# Editing a helical minibinder against POP5

The surface covered by this binder ran from a strand region bearing basic side chains, across helices with exposed hydrophobic residues, toward the target's C-terminus. It belonged to ribonuclease P/MRP protein subunit POP5 from Schizophora.

Target sequence: MVRIKNRYIAVQIVPYTPTQSLRLNDHSLTKILLQNVEKYYGVYGLAVIEQGFRVKYINDRTKMAIIRCLHRGQRFVSSVLPLITLIGDVRAKFRTLYIGATIIQCNKFIVKHQKQFLDRTMGQITSAKERQDLFKRVMEFDMDR

Starting binder, 63 residues: QEEEDKEEEEREDKEEKLVLLKMKLELLQMMLSMAKNPEDKQAIKQMIEKVKEKIKEIEEELS

The two are predicted to dock like this:
């Protein structure tokens, strides 16, 4: 008996121009990914990935996301990620952090990355006001999710 | 049969959501340990309690 297997892709989205604003949510990210799969693989690729495709996690502050797809569609998604250079009007790239069968491993990469970011950033900030502002911004995005 | 497969998929979706909620809880606890402002600590604690309540709801549905 063969069970349908999910695949999970952890990515970070990196704007080429760090100061340029890029707003992301699950809908806009889904649209970009499906459009690019259709661009490179046509309606066949879109039909293969459409079932079971979902953005399971996205943090607009850290620009990290977890994408779920079915095993049979994973190659279409993973192969277009490095080809994407434009998100809306913003030049940006996808950095793939993990591809695999478990969402738990995706979570470990996200927690590790966020911890490293906070440790590095808090160590450079000597002002209590700047520390509070950083926590407030991260907290506001988590409250929206 | 189709009903059993659908129920299994729904259970898998709930288990997946549970894993994501536990990750969110871990991230919030990390933020709480780094917070120094009492207002920020209280806001993070309220989010933690909300996430814990959702985790409990899903664990009850899975039991």
């Amino acid at each position: 008996m063969v069970r349908i297997k999910n695949r999970y892709i952890a990515v970070q989205i990196v704007p080429y121009t760090p100061t340029q604003s890029l707003r992301l949510n699950d809908h806009s990210l889904t649209k970009i990914l499906l459009q690019n799969v259709e661009k490179y693989y046509g309606v066949y690729g879109l039909a293969v990935i459409e079932q079971g495709f979902r953005v399971k996690y996205i943090n607009d502050r850290t620009k990290m996301a977890i994408i779920r797809c079915l095993h049979r569609g994973q190659r279409f998604v993973s192969s277009v990620l490095p080809l994407i250079t434009l998100i809306g009007d913003v030049r940006a790239k996808f950095r793939t952090l993990y591809i695999g069968a478990t969402i738990i491993q995706c979570n470990k990469f996200i927690v590790k990355h966020q911890k490293q970011f906070l440790d590095r950033t808090m160590g450079q900030i000597t002002s209590a006001k700047e520390r509070q502002d950083l926590f407030k911004r991260v907290m506001e995005f988590d409250m929206d999710r | 049969q189709e009903e059993e497969d659908k129920e299994e998929e729904e259970r898998e979706d709930k288990e997946e959501k549970l894993v994501l909620l536990k990750m969110k809880l871990e991230l919030l606890q990390m933020m709480l340990s780094m917070a120094k402002n009492p207002e920020d600590k209280q806001a993070i604690k309220q989010m933690i309690e909300k996430v814990k309540e959702k985790i409990k709801e899903i664990e009850e549905e899975l039991s």

Every structure and outcome here was computed, and none rests on a binding measurement.

The binder's first helix made most of the initial contacts: D13 and E16 faced the basic patch, while V19, L20, M23, L27, M30 and M31 lay along the target's helices. M47 contributed from the binder's second helix. Each step edited the best design so far, called the parent sequence, which was replaced only when a variant outperformed it.

## Step 1: D13G

Binder D13 formed a salt bridge with target R68. With glycine in its place, the design underperformed in silico. No reliable binding arrangement emerged, plausibly because glycine removed the charge and also destabilized the helix.

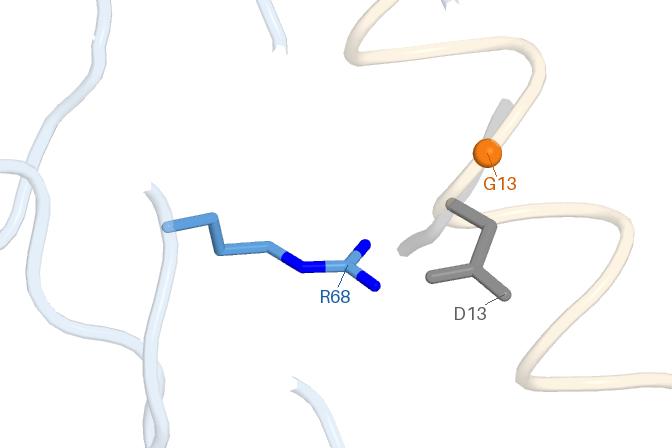
D13G beside target R68, with the old side chain gray, the new residue orange and target residues blue. Each close-up shows one of several predicted models, with close polar atoms joined by dashes; the description keeps to bonds found in a majority of the models.

## Step 2: E16L

Leucine replaced binder E16, which hydrogen-bonded to target Y8, formed salt bridges with K56 and R68, and touched I103. Predicted binding was weaker. The binder could not be placed with confidence, suggesting that hydrophobic contact was no substitute for the carboxylate's polar bonds.

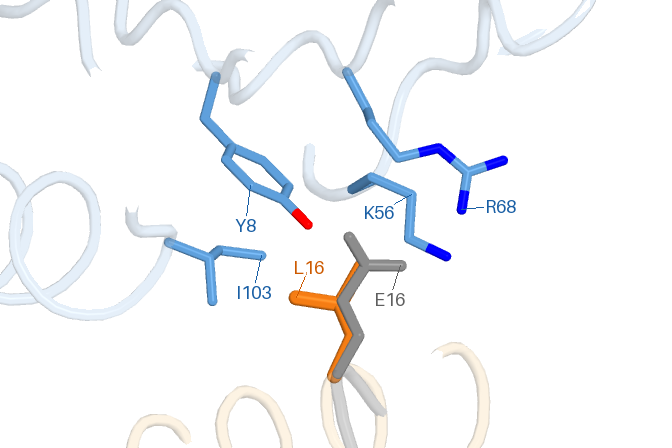
E16L laid onto the earlier pose, with target Y8, K56, R68 and I103.

## Step 3: K17Y

Binder K17, on the first helix, had no consistent target partner. The tyrosine variant outperformed the starting design in silico and became the parent sequence. Y17 only grazed target R145, too little to explain the gain, although removing a positive charge near that arginine may have helped.

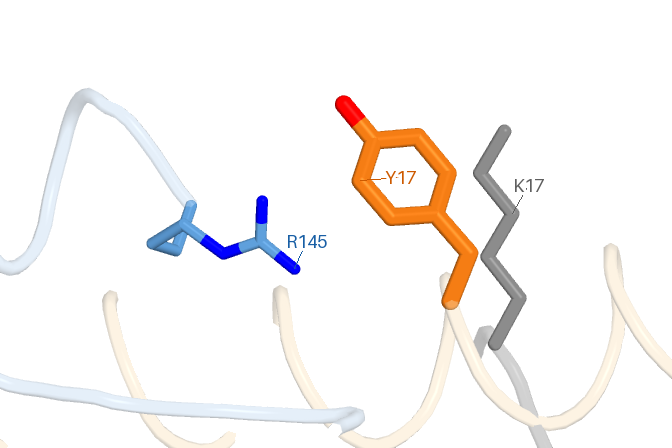
K17Y beside target R145.

## Step 4: D13Q

Binder D13, now paired with target R54 and R68, became glutamine. Predicted binding was far weaker, and the binder's placement was uncertain. Glutamine is polar but neutral, so the negative charge was probably what mattered.

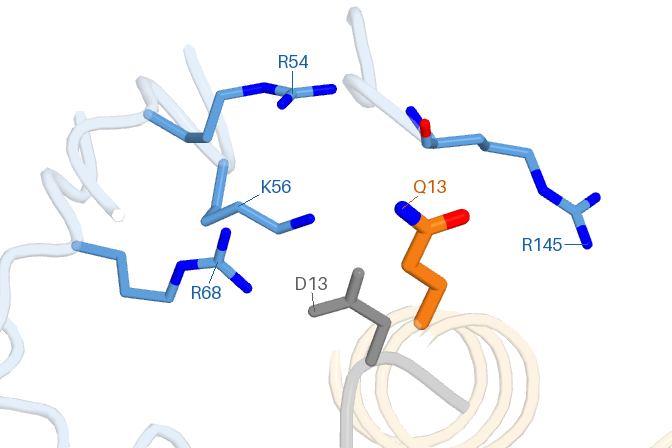
D13Q with target R54, K56, R68 and R145.

## Step 5: E12M, K24N and M31F

Before these edits, binder E12 hydrogen-bonded to target N6, binder K24 brushed target M143, and binder M31 rested against target L118, F135 and M139. The combination underperformed in silico.

The binder shifted, and its M12 lacked the hydrogen bond. Its N24 bonded to the backbone of target M139, while its F31 gained target K115 but left M139. No single edit could be blamed.

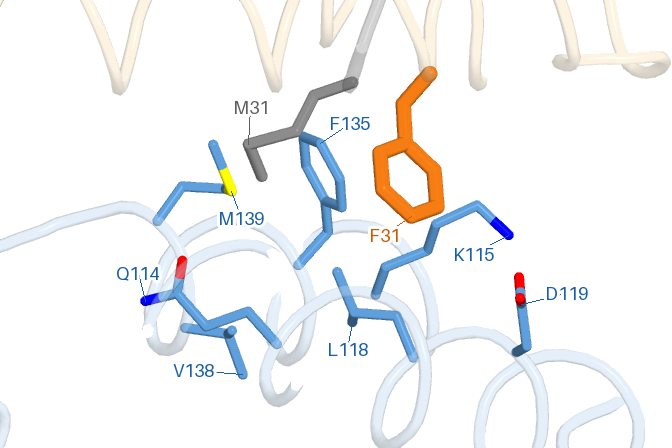
M31F among target residues including K115, L118, F135 and M139.

## Step 6: D13P

Proline replaced binder D13, the partner of target R54 and R68. This variant underperformed in silico by a wide margin and gave no dependable complex. Proline likely distorted the helix as well as removing the charge.

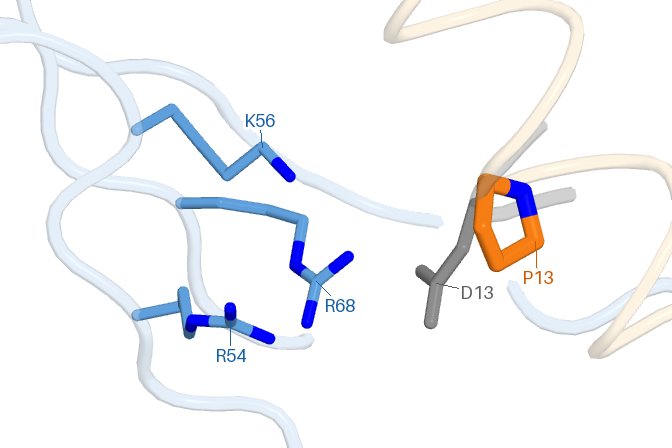
D13P with target R54, K56 and R68.

## Step 7: E8K, V19I and M30F

Binder E8 had no lasting contact, binder V19 touched target I103 and I104 and hydrogen-bonded through its backbone to N107, and binder M30 met target K115. Predicted binding was essentially unchanged, so the edits were dropped.

On the binder, K8 stayed unengaged, I19 kept valine's contacts, F30 added target L118, and E26 paired with target K115. The extra contacts brought no evident net benefit.

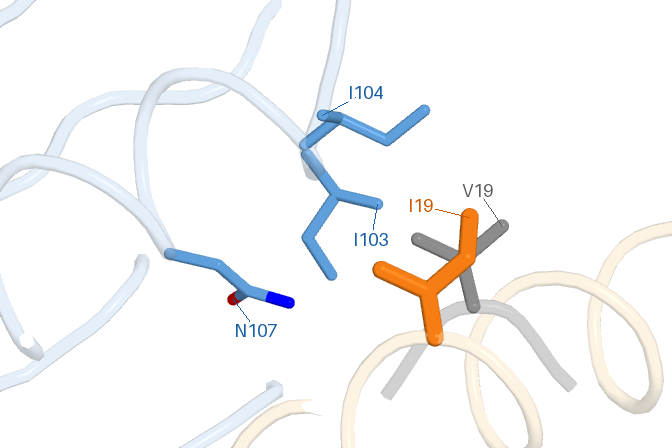
V19I with target I103, I104 and N107.

## Step 8: L20W

Binder L20, lying against target K56 and I103, became tryptophan. Much weaker predicted binding followed, with no trustworthy placement. The indole was probably too bulky for this spot between the target's strand and helix.

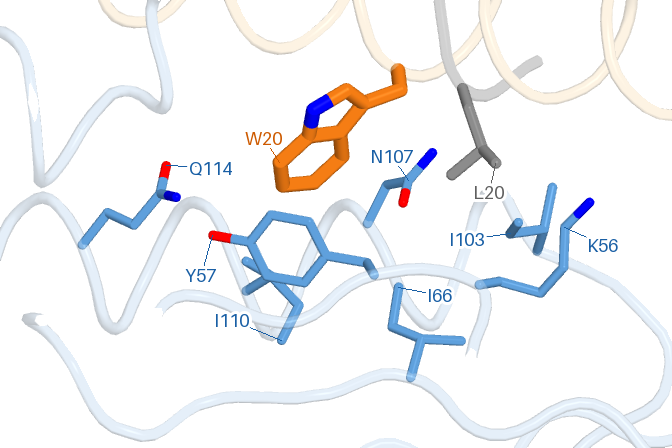
L20W among target residues including K56, Y57, I103 and N107.

## Step 9: L28G

Glycine replaced binder L28, a first-helix residue leaning on target M139. The variant greatly outperformed the parent sequence in silico, and L28G was carried forward with K17Y.

G28 scarcely reached M139, but contacts appeared elsewhere: binder K24 bonded to the backbone of target E140, binder M34 met target D119, and binder A43 met target Q132. Removing bulk may have let both helices settle against the target, outweighing glycine's usual cost in a helix.

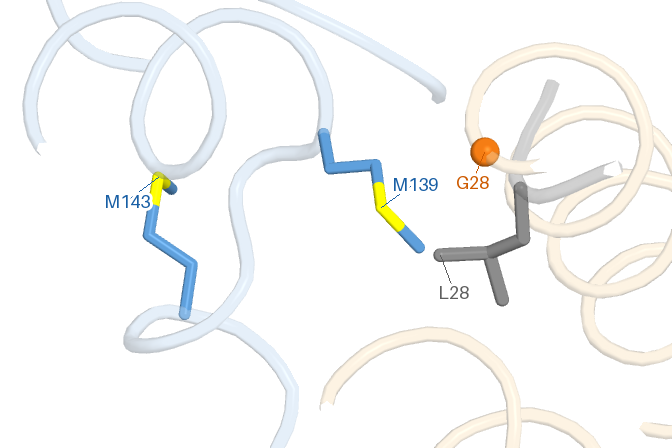
L28G with target M139 and M143.

## Step 10: L20N, K24N and E26R

Binder L20 touched target K56 and I103, binder K24 bonded to target D144 and the E140 backbone, and binder E26 lay against target V111. Predicted binding was stronger with these edits, and all three entered the parent sequence.

Binder N20 hydrogen-bonded to target N107 and the K56 backbone while contacting Y57 and F141. Binder N24 bonded to the backbone of target M139, and binder R26 stayed on V111. Binder Y17 also gained target F141 and a bond to the D142 backbone. Short amides plausibly suited these exposed backbone groups, but no edit was isolated, and K24N had also been part of the losing combination in step 5.

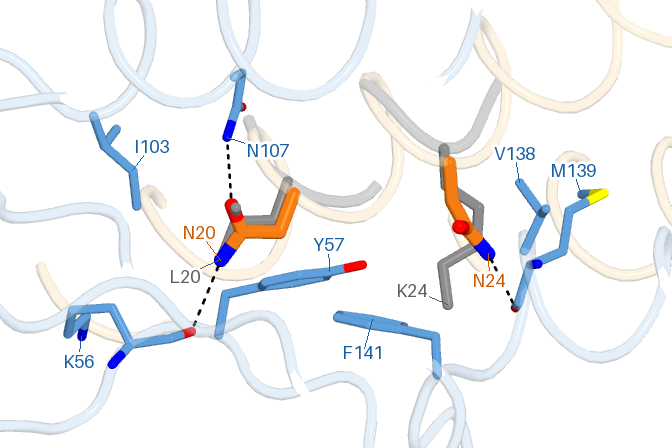
L20N and K24N with target residues including K56, Y57, N107, M139 and F141.

## Step 11: E16R

Arginine reversed the charge of binder E16, still bonded to target Y8, K56 and R68. The design underperformed in silico. In a shifted pose, R16 paired with target D26 but sat near target R54, and binder D13 lost its salt bridges. The basic patch likely repelled the new charge.

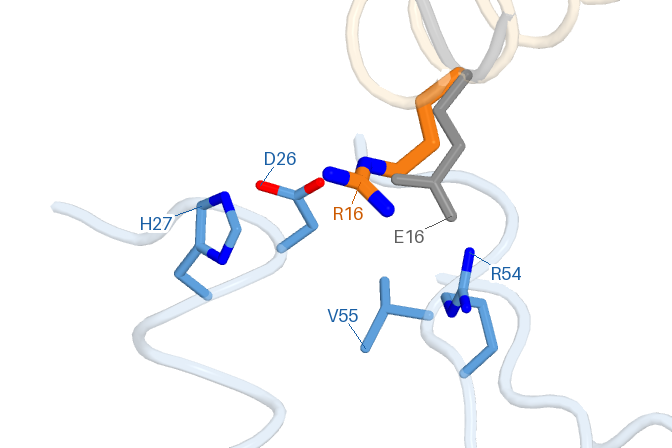
E16R with target D26, H27, R54 and V55, the old binder laid onto the new pose.

## Step 12: E16W

The same binder glutamate, partner to target Y8, K56 and R68, became tryptophan. Predicted binding weakened. W16 contacted target D26, R54 and K56 and bonded to the V55 and K56 backbone, while binder D13 again lost its salt bridges. The new contacts apparently could not replace the charged network.

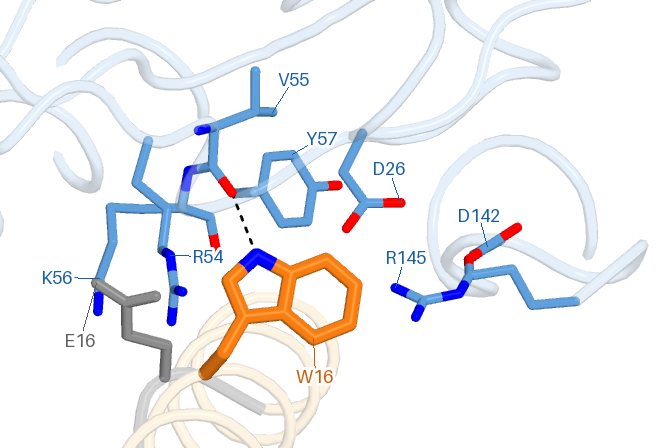
E16W with target residues including D26, R54, V55 and K56, the old binder laid onto the new pose.

## Step 13: I44V

Binder I44, touching target F135 from the second helix, was shortened to valine. The variant roughly matched the parent sequence in silico and was not kept. V44 still reached F135, so the extra methyl group seemed dispensable.

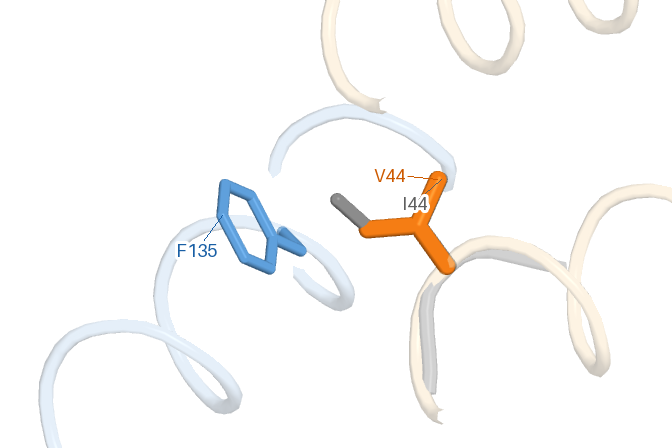
I44V beside target F135.

## Step 14: E9R

Binder E9, in marginal contact with target R54, became arginine. Predicted binding was weaker. R9 found no stable partner, and binder Y17 and L21 lost contacts with the target's C-terminal loop. Positive charge near the basic patch may have been unfavorable even without direct contact.

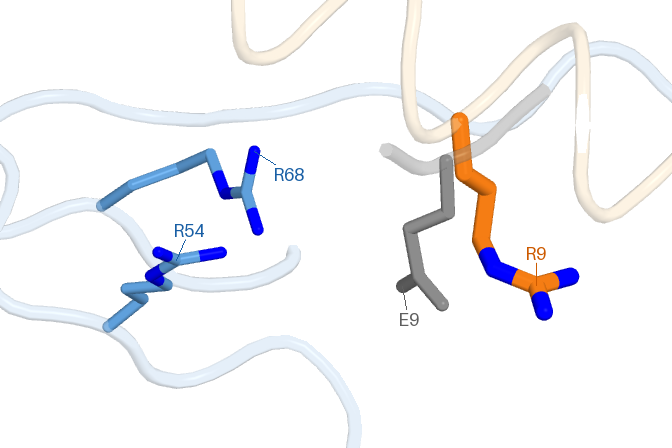
E9R with target R54 and R68.

## Step 15: V51G

Glycine replaced binder V51, which met target M143 from the second helix. The variant underperformed in silico. That contact vanished, and binder L21 and K54 also lost M143, suggesting that valine helped hold the target's loop in place.

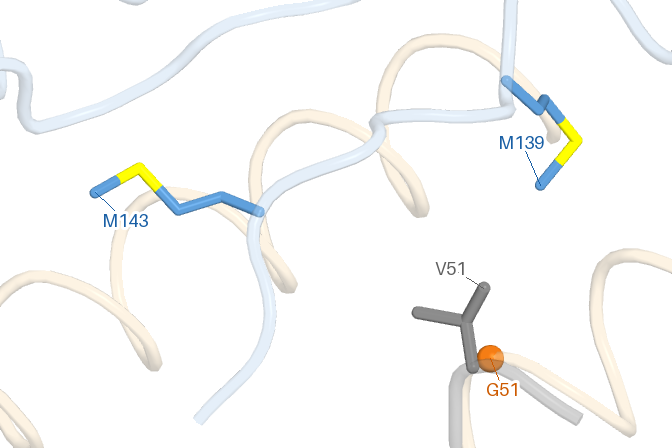
V51G with target M139 and M143.

## Step 16: M47Q

Binder M47, nestled against target F135, K136 and M139, became glutamine. Predicted binding stayed about level, and the parent sequence stood. Q47 retained only M139, so the other contacts apparently added little.

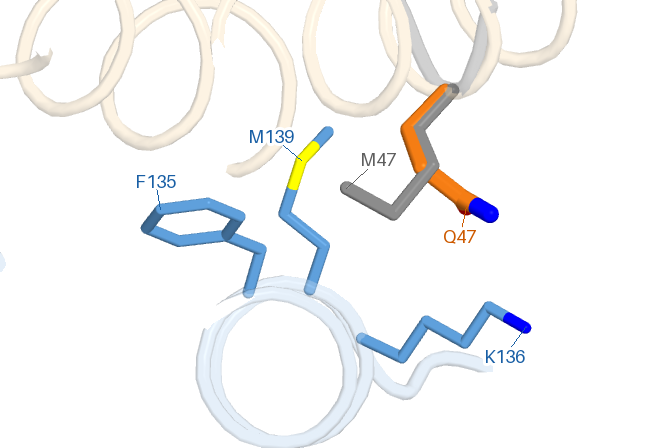
M47Q with target F135, K136 and M139.

## Step 17: Y17L, L27G and E39P

Binder Y17 engaged target F141, D142 and R145, binder L27 lay against target V111, Q114 and V138, and binder E39 skimmed target A128 and Q132. Together, the edits made predicted binding far weaker, leaving no credible placement. Lost packing or disturbed helices could have been responsible, but the effects could not be separated.

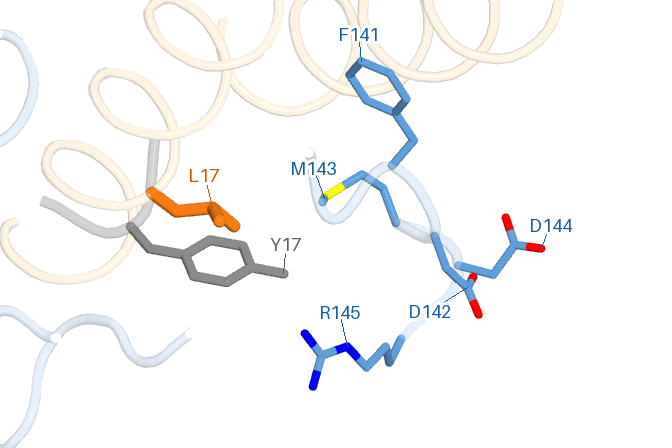
Y17L, one of the combined edits, with target F141 through R145.

## Step 18: D13E

Binder D13, salt-bridged to target K56 and R68, was lengthened to glutamate. The design performed comparably in silico and was not adopted. E13 kept those partners and added target R54. Alongside the glycine, glutamine and proline results, this suggested that charge mattered more than length.

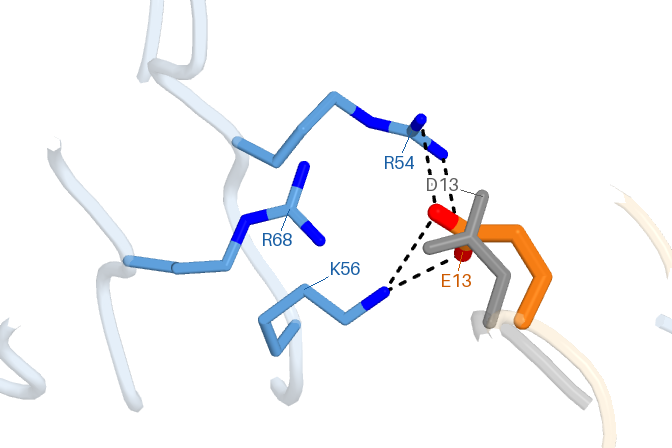
D13E with target R54, K56 and R68.

## Step 19: Y17L

This time only binder Y17 changed, a residue that touched target F141 and R145 and hydrogen-bonded to the D142 backbone. Leucine underperformed in silico. It contacted target F141, M143 and R145 but lacked the hydrogen bond, and binder K54 lost its bonds to the loop's backbone. Tyrosine's ring and hydroxyl probably suited this loop better.

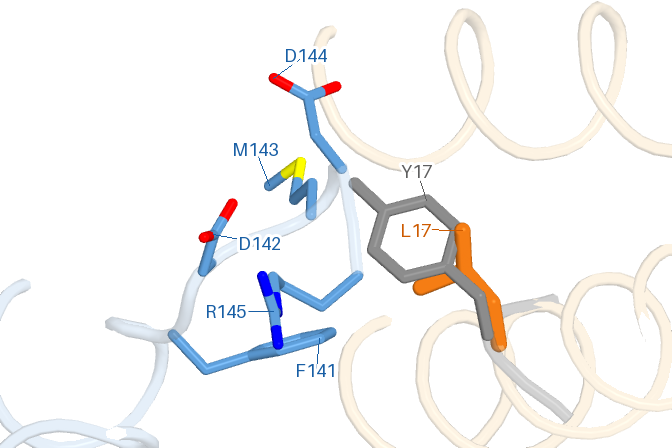
Y17L alone, with target F141 through R145.

## The final design and what POP5 wanted

The best design carried K17Y, L20N, K24N, E26R and L28G. It far outperformed the starting binder in silico, and its interface was modelled with confidence.

Final sequence: QEEEDKEEEEREDKEEYLVNLKMNLRLGQMMLSMAKNPEDKQAIKQMIEKVKEKIKEIEEELS

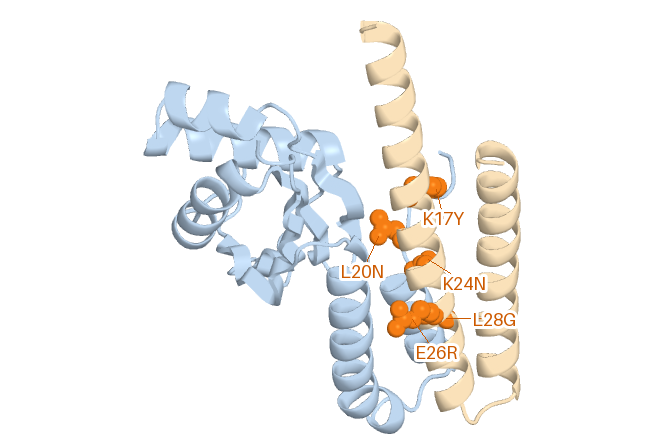
The final complex, with the target pale blue, the binder pale orange and side chains differing from the start as orange spheres.

The predictions favored acidic binder residues facing the target's R54, K56 and R68: aspartate or glutamate at position 13, and glutamate at 16. Hydrophobic binder residues M23, L27, M30, M31 and M34 covered the target's helices, though none was tested alone. Near the target's C-terminal region, the predictions favored a binder with tyrosine at 17, valine over glycine at 51, and glycine over leucine at 28. Backbone-bonding asparagines at binder positions 20 and 24 were supported only as a group with R26, while positions 44 and 47 tolerated valine and glutamine, respectively.

The binder changes to avoid, according to the predictions, were losing the negative charge at 13 or 16, placing arginine at 9, and crowding position 20 with tryptophan.